# Designing a nanobody against a hemerythrin-like protein

A tyrosine stands out from one helix of the target, offering an aromatic face for packing and a hydroxyl for hydrogen bonding. The target is a hemerythrin-like domain-containing protein from unclassified Thermoplasmatales, and the sequence may cover only one domain. The binder is a nanobody.

Target sequence: MEEPISAEHSELMTLLYTAEQESHDNSGVIKEVASVFSGHADREEETLVPVLGFMKEWFSGSKQVDVSFLKAKANEFRLEVGTMINEHAQILKLFDEMSTGGEKDACLLSNLRKFMKRHSVIEEYYFYPMATYACKIIDGL

Starting nanobody: QVQLVESGGGLVQVGGSLRLSCVVSGSISSGNIMGWYRQAPGKRREMVADILSNGITKYAGSVKGRFTISRDNAKKTSYLQMNNVKPEDTGVYYCRLWSNGLYWGQGTQVTVSS

Backbone model:
């Protein structure tokens, strides 16, 4: 569950760094997207990923859970989720600022925006609600 | 099991140089990001440098021009060459691997003395 999130973060960071280097017209805006997304991904790796990882252990019947660690991560997730949603909006707004007419990699940038949007929607509609539910279970531990 | 081990930290005088190394053990994806992060007392951990498996590098503005990240893919090792160090470079330096998961080293202390 949590492993695909980390893999998607690594892939998106790689694509953003590559696009920043290759772009002539949008390098500055891409750099800003990469900066916002890096902080966003770090936040998720430190909060969302551990909380969702608990769900994997809970459903598998494993007893290797650190309750105090999970309670701390659940509290952190609840504090940070609003910021993470705002970061999705900020990133997509930055993509809207990019020039589309003169950029040699216009197809790459359009595909990257689509990937980022899909990533954001899946998190807001599925992963963040699942993590919120997981936090309630963790509270009762 | 993926493990990251830093080495090369220590005491260095202002204006001096230091080289950090991070060796990765275990199975990792071929497309990955190795990086160095640092944390001063009472501050958040901050990015210092990242390097992609294809050699593309990124630096924090505060270290650009003074620090150089490099990697040896065959040895699964990243290096941070720290030149012209300043007192604000003092902190615990962590290597980071972003692969199929996010992995951190235990950290190595760098102390810049005047």

All structures are models, and every statement about binding rests on a computed interface score, not an experiment. Residues are numbered sequentially along each chain, without an antibody numbering scheme.

The tyrosine is target Y17. In the starting model, the binder's CDR2 surrounds it: D50 makes a hydrogen bond, while L52 and K58 pack against it. From CDR1, I33 touches target M13. From CDR3, W98 lies against target H9, S10, M13 and A41, while R96 and L102 meet the acidic D42 and E45, respectively.

Each variant is compared with the working design, which begins as the starting nanobody and is replaced only when a variant ranks better. Substitutions are always in the binder.

## 1. I33->V

With I33->V in CDR1, predicted affinity is far lower. Isoleucine packs against target M13, whereas the valine variant has no reliable placement on the target. Valine is just one carbon smaller, so reach may matter in this binding mode, although no contacts are available to confirm that.

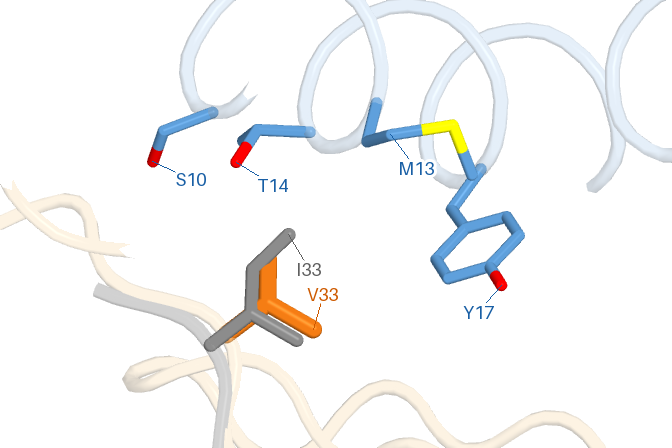
I33->V beside target M13 and Y17, with the old side chain gray, the new one orange and target residues blue. In every panel, a dashed line is a polar contact in that particular model; the text follows the consensus of the predictions, so the two can differ.

## 2. L52->I/I56->V

The CDR2 pair L52->I/I56->V ranks about the same and is not adopted. Binder I52 covers target T14 and Y17 just as leucine does. Position 56 keeps its contact with target Q21 but trades T18 for Y17. This stretch of helix appears to tolerate modest changes among branched aliphatic side chains.

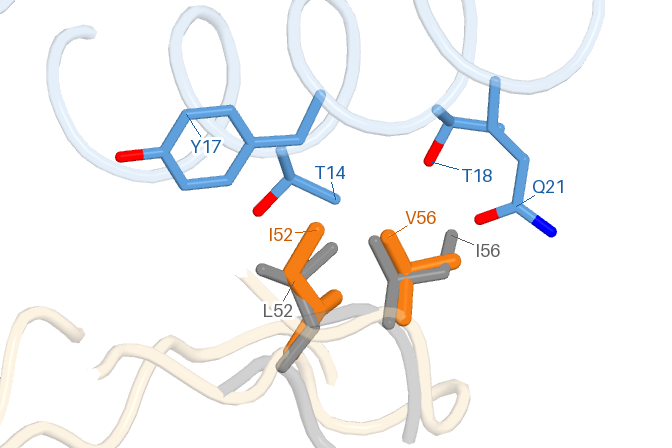
L52->I and I56->V near target T14, Y17, T18 and Q21.

## 3. L52->F/I56->V/K58->R

Changing CDR2 by L52->F/I56->V/K58->R brings a large predicted loss. The model cannot settle on a complex. Since V56 is tolerated in variant 2, suspicion falls on the other two changes. Phenylalanine may crowd target T14 and Y17, or arginine may fit poorly where lysine packs on Y17 and pairs with E20.

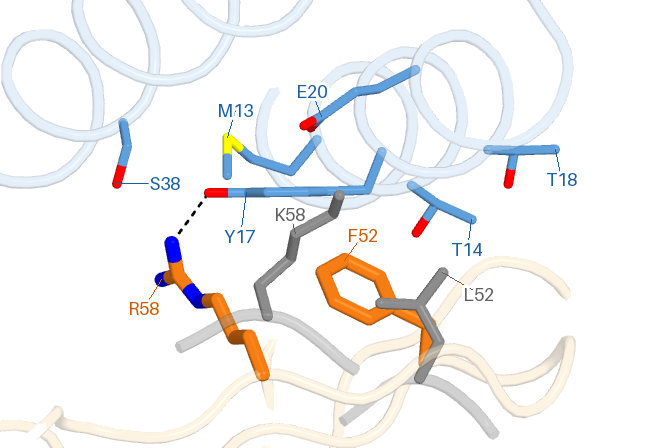
L52->F and K58->R near target T14, Y17 and E20.

## 4. I33->Q/R96->N/L102->V

I33->Q/R96->N/L102->V, spanning CDR1 and CDR3, leaves predicted affinity essentially unchanged. The nanobody, however, docks differently. Position 33 leaves target M13 to hydrogen-bond with E20 and Q21, and position 96 exchanges its D42 salt bridge for a hydrogen bond and packing with K31. Binder V102 moves from E45 to pack on A34 and S35, with backbone hydrogen bonds to S35 and S38. A similar rank can thus hide a different interface. The working design stays.

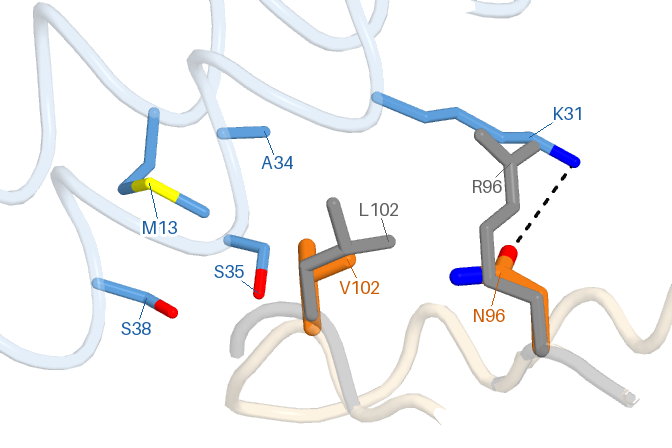
R96->N and L102->V near target K31, A34, S35 and S38, with the old binder laid onto the new pose.

## 5. L52->H/K58->F/W98->N

L52->H/K58->F/W98->N is far inferior by the score. No dependable pose emerges. In CDR3, W98 normally packs across target H9, S10, M13 and A41 and hydrogen-bonds to E45, a span that asparagine is too small to cover. That is a plausible cause, but the CDR2 substitutions also alter the packing around Y17 and remove the charge that pairs with E20.

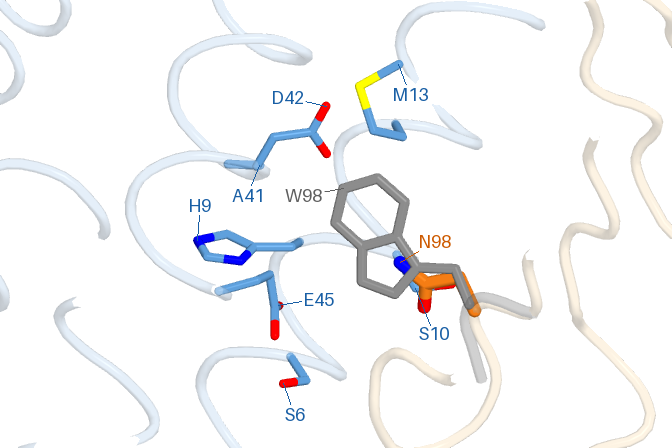
W98->N near target H9, S10, M13 and A41, with the variant laid onto the earlier design's pose.

## 6. I33->M/L102->K

I33->M/L102->K is expected to reduce affinity. Binder M33 keeps the M13 contact and reaches Y17. K102 still packs on target E45 and gains a salt bridge to D42, against which framework Y37 now packs. However, binder R96 loses its own bridge to D42, and I56 loses T18. The new ion pair may merely replace the old one, and neither substitution can be blamed separately.

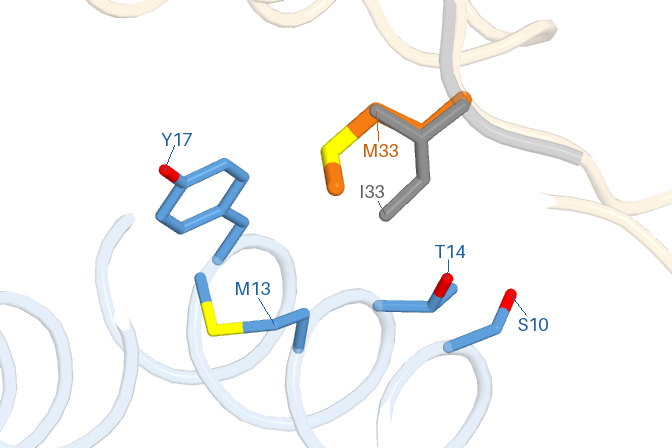
I33->M beside target M13 and Y17.

## 7. L52->S/W98->E/N100->Y

The combination L52->S/W98->E/N100->Y ranks far worse, and its position on the target is unresolved. Serine offers little surface to replace leucine against target T14 and Y17. Glutamate removes the large ring at 98 and could bring negative charge close to target E45. Tyrosine adds bulk where CDR3 only grazes E3, S6 and A7. Any of these could contribute.

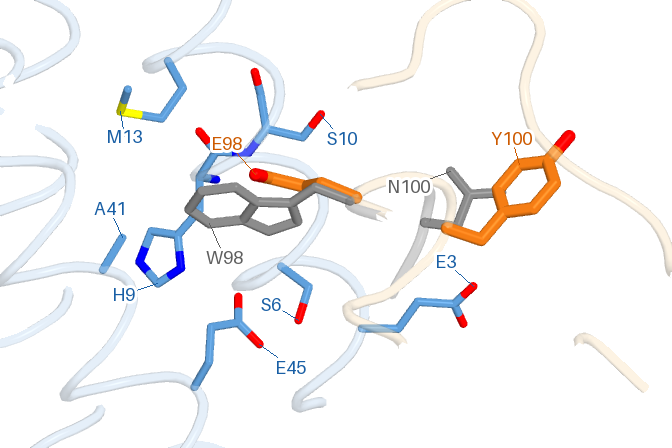
W98->E and N100->Y near target E3, S6, M13 and E45, with the variant laid onto the earlier design's pose.

## 8. L52->I/I56->T/S99->N

Predicted affinity is lower for L52->I/I56->T/S99->N, which yields no trustworthy complex. Variant 2 tolerates I52, making the other substitutions likelier causes. Threonine puts a hydroxyl where isoleucine packs on target T18 and Q21, and asparagine enlarges a CDR3 residue that lightly brushes S6, A7 and S10.

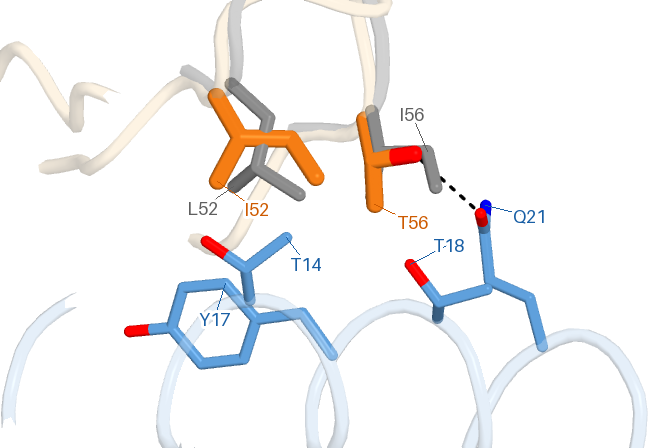
L52->I and I56->T near target T14, Y17, T18 and Q21.

## 9. L97->R

L97->R in CDR3 gives a predicted gain and is carried into the working design. Neither leucine nor arginine makes a persistent contact with the target, but binder N32 gains a hydrogen bond to target S10. The effect is presumably indirect, perhaps through loop shape or a more favorable charge near an acidic surface. The contacts do not settle this.

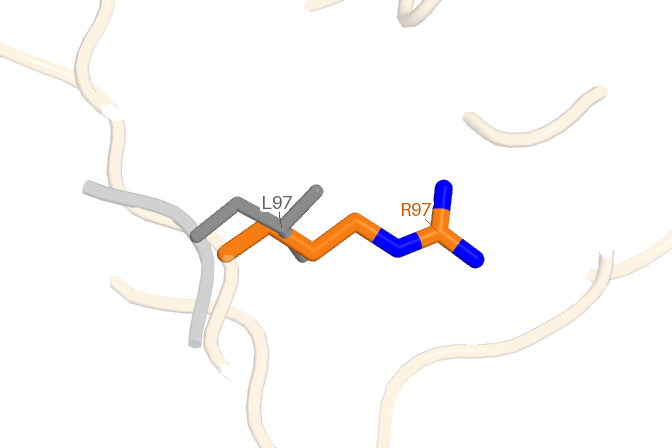
L97->R, with no target residue close enough to be drawn.

## 10. I56->F

The single CDR2 substitution I56->F ranks far worse. Isoleucine packs on target T18 and Q21, while phenylalanine keeps only Q21. Farther away, binder W98 loses its hydrogen bond to the backbone of target S6 and its own backbone bond to S10. The bulky ring may shift the nanobody enough to disturb CDR3.

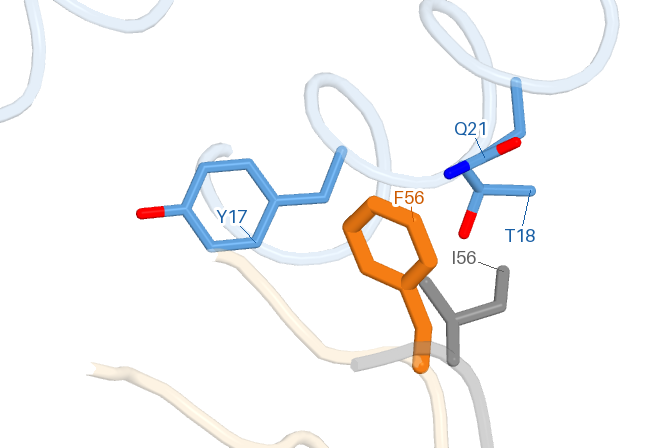
I56->F beside target Y17, T18 and Q21.

## 11. L52->Y/I56->V

L52->Y/I56->V is expected to reduce affinity sharply. The model offers no convincing arrangement of the two chains. With V56 tolerated earlier, tyrosine is the likelier cause. Phenylalanine, histidine and tyrosine at 52 all appear in large losses, suggesting that the space against target T14 and Y17 suits rings poorly, though none is tested alone.

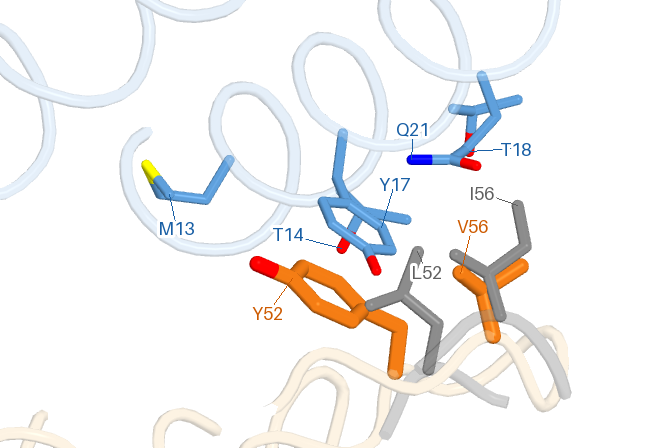
L52->Y and I56->V near target T14, Y17, T18 and Q21.

## 12. N100->Q/L102->R

With N100->Q/L102->R in CDR3, predicted affinity is higher, and both substitutions enter the working design. Position 100 goes from a glancing contact to packing on target E2 and a backbone-to-backbone hydrogen bond with E3. Binder R102 keeps the packing on E45, adds salt bridges to D42 and E46, and makes a backbone hydrogen bond to S6. W98 also gains a hydrogen bond to S6, while R96 loses its D42 bridge.

Arginine's broad charged group suits clustered carboxylates and may do more here than the lysine of variant 6. Both come with other substitutions, so this remains an inference.

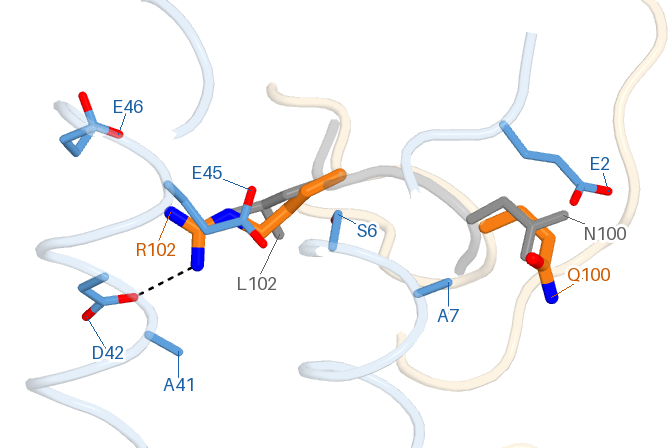
N100->Q and L102->R near target E2, S6, D42, E45 and E46.

## 13. N32->Y

N32->Y in CDR1 is inferior by the score. Asparagine hydrogen-bonds to target S10, whereas tyrosine finds no lasting partner. In this working design, giving up a polar contact with nothing in return is a reasonable explanation.

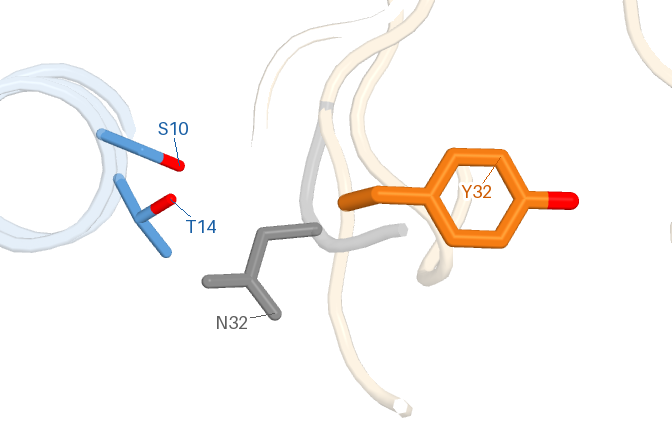
N32->Y near target S10 and T14.

## 14. K58->V/G101->N

K58->V/G101->N produces neither a predicted gain nor a loss, and is set aside. In CDR2, V58 retains the packing on target Y17 but cannot pair with E20. In CDR3, N101 replaces a faint S6 contact with a hydrogen bond to the backbone of target M1, and framework Y37 gains one to S38. Either the E20 salt bridge contributes little or the new bonds offset its loss.

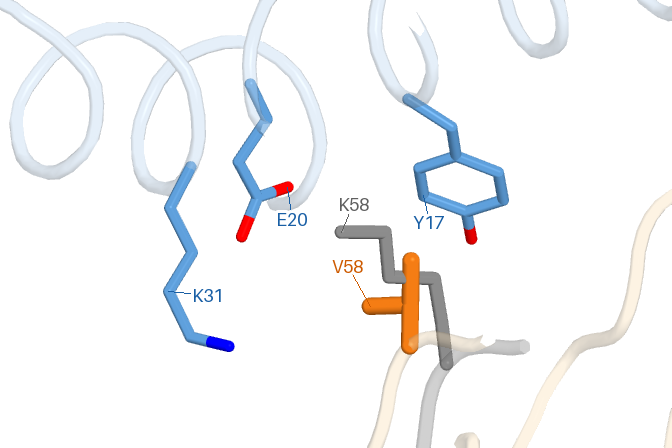
K58->V near target Y17, E20 and K31.

## 15. W98->L/R102->Y

The CDR3 pair W98->L/R102->Y ranks worse. Leucine packs on target S6, H9 and S10 and bonds to S10 through its backbone, but lacks tryptophan's contacts with M13 and A41 and its hydrogen bonds to S6. Tyrosine packs on E45 and hydrogen-bonds to D42, without arginine's salt bridges. Binder R96 regains its bridge to D42, while N32 loses its bond to S10. Reduced packing and lost charge pairing may both matter.

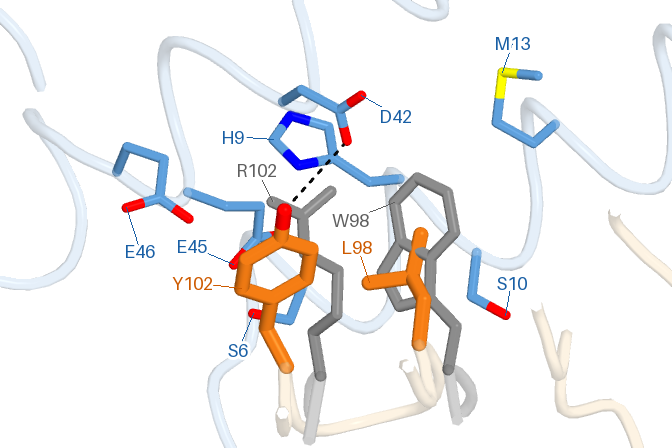
W98->L and R102->Y near target H9, S10, M13, D42, E45 and E46.

## 16. K58->G/Q100->N/Y103->V

K58->G/Q100->N/Y103->V ranks level with the working design and is not kept. Binder G58 loses the E20 bridge and scarcely meets target Y17, which I56 now packs against. N100 falls back to light contact with E3, S6 and A7, and position 103 has no stable target contact either way. R102 loses its backbone bond to S6, and framework K64 approaches the like-charged target K31. The contacts do not fully explain why these changes cost so little.

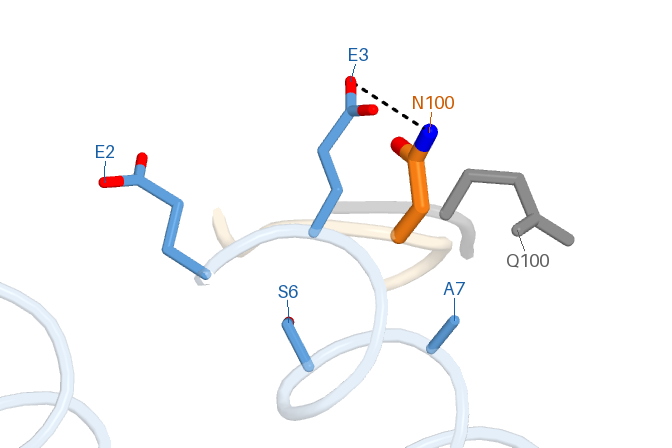
Q100->N near target E2, E3, S6 and A7.

## 17. N32->Y/K58->G/Q100->N

N32->Y/K58->G/Q100->N is superior by the score and becomes the working design. As before, Y32 gives up the bond to target S10, G58 loses the E20 bridge, and I56 picks up Y17. R102 again loses its bond to S6, and K64 nears target K31. This time, binder N100 preserves the E2 packing and the backbone bond with E3, and I33 gains packing on S10.

N32->Y ranks worse alone, and the other two substitutions appear in the neutral variant 16. The gain therefore seems to depend on the combination, and the contacts explain it only partly.

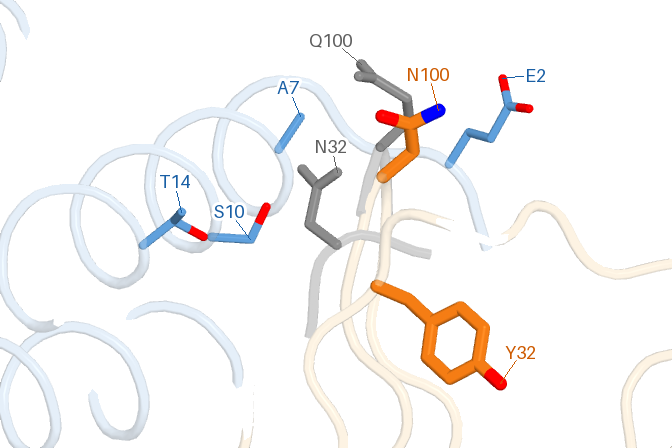
N32->Y and Q100->N near target E2, A7, S10 and T14.

## 18. S53->D

S53->D in CDR2 makes no appreciable difference to predicted affinity and is not adopted. Neither side chain engages the target consistently, so the added charge probably has little to interact with.

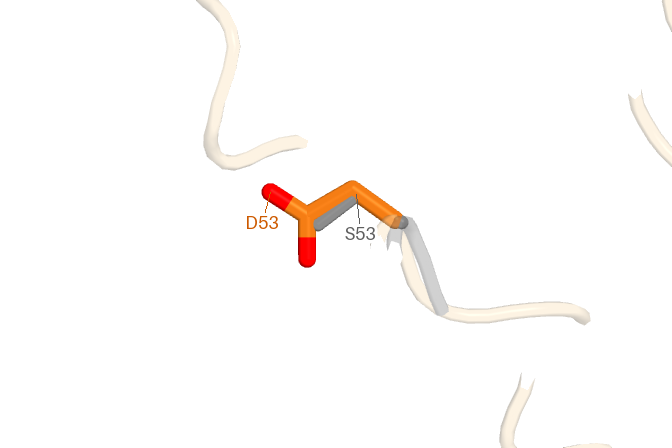
S53->D, with no target residue close enough to be drawn.

## What the target favors

The best design is variant 17, which ranks far better than the start and has a confidently predicted interface. It carries N32->Y/K58->G/L97->R/L102->R, with position 100 back to its original asparagine.

Final nanobody: QVQLVESGGGLVQVGGSLRLSCVVSGSISSGYIMGWYRQAPGKRREMVADILSNGITGYAGSVKGRFTISRDNAKKTSYLQMNNVKPEDTGVYYCRRWSNGRYWGQGTQVTVSS

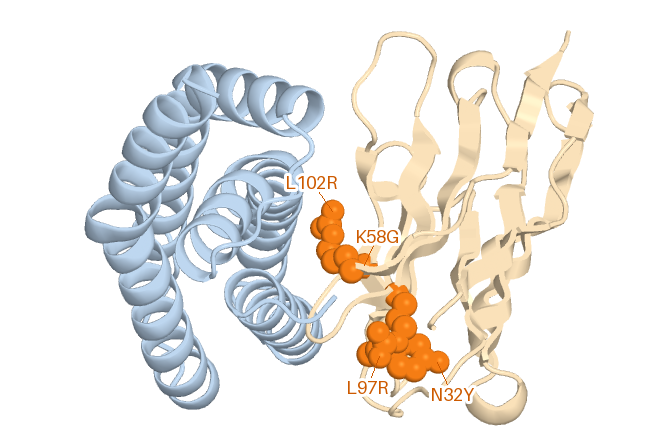
The whole final complex, with the target pale blue, the binder pale orange and side chains that differ from the start as orange spheres.

Around target Y17, the predictions favor a hydrogen-bond partner and compact aliphatic packing. Binder D50 supplies the bond, though it is never varied, while L52 and I56 cover T14, Y17, T18 and Q21. The lysine at 58 and its bridge to E20 appear dispensable.

Against target S6, H9, S10, M13 and A41, they favor the broad ring of W98, with I33 packing nearby on S10. Binder S99 and N100 add backbone hydrogen bonds to S10 and E3. At the acidic patch, they favor arginine at 102, which ends up paired with D42 and E45. Framework Y37 also meets D42, and R44 pairs with E80. Arginine at 97 helps without steady contact, while Y32 is supported only in combination.

The predictions argue against shortening I33 to valine or placing phenylalanine at 56. With less certainty, because other substitutions accompany them, they also disfavor a ring or serine at 52 and smaller replacements for W98.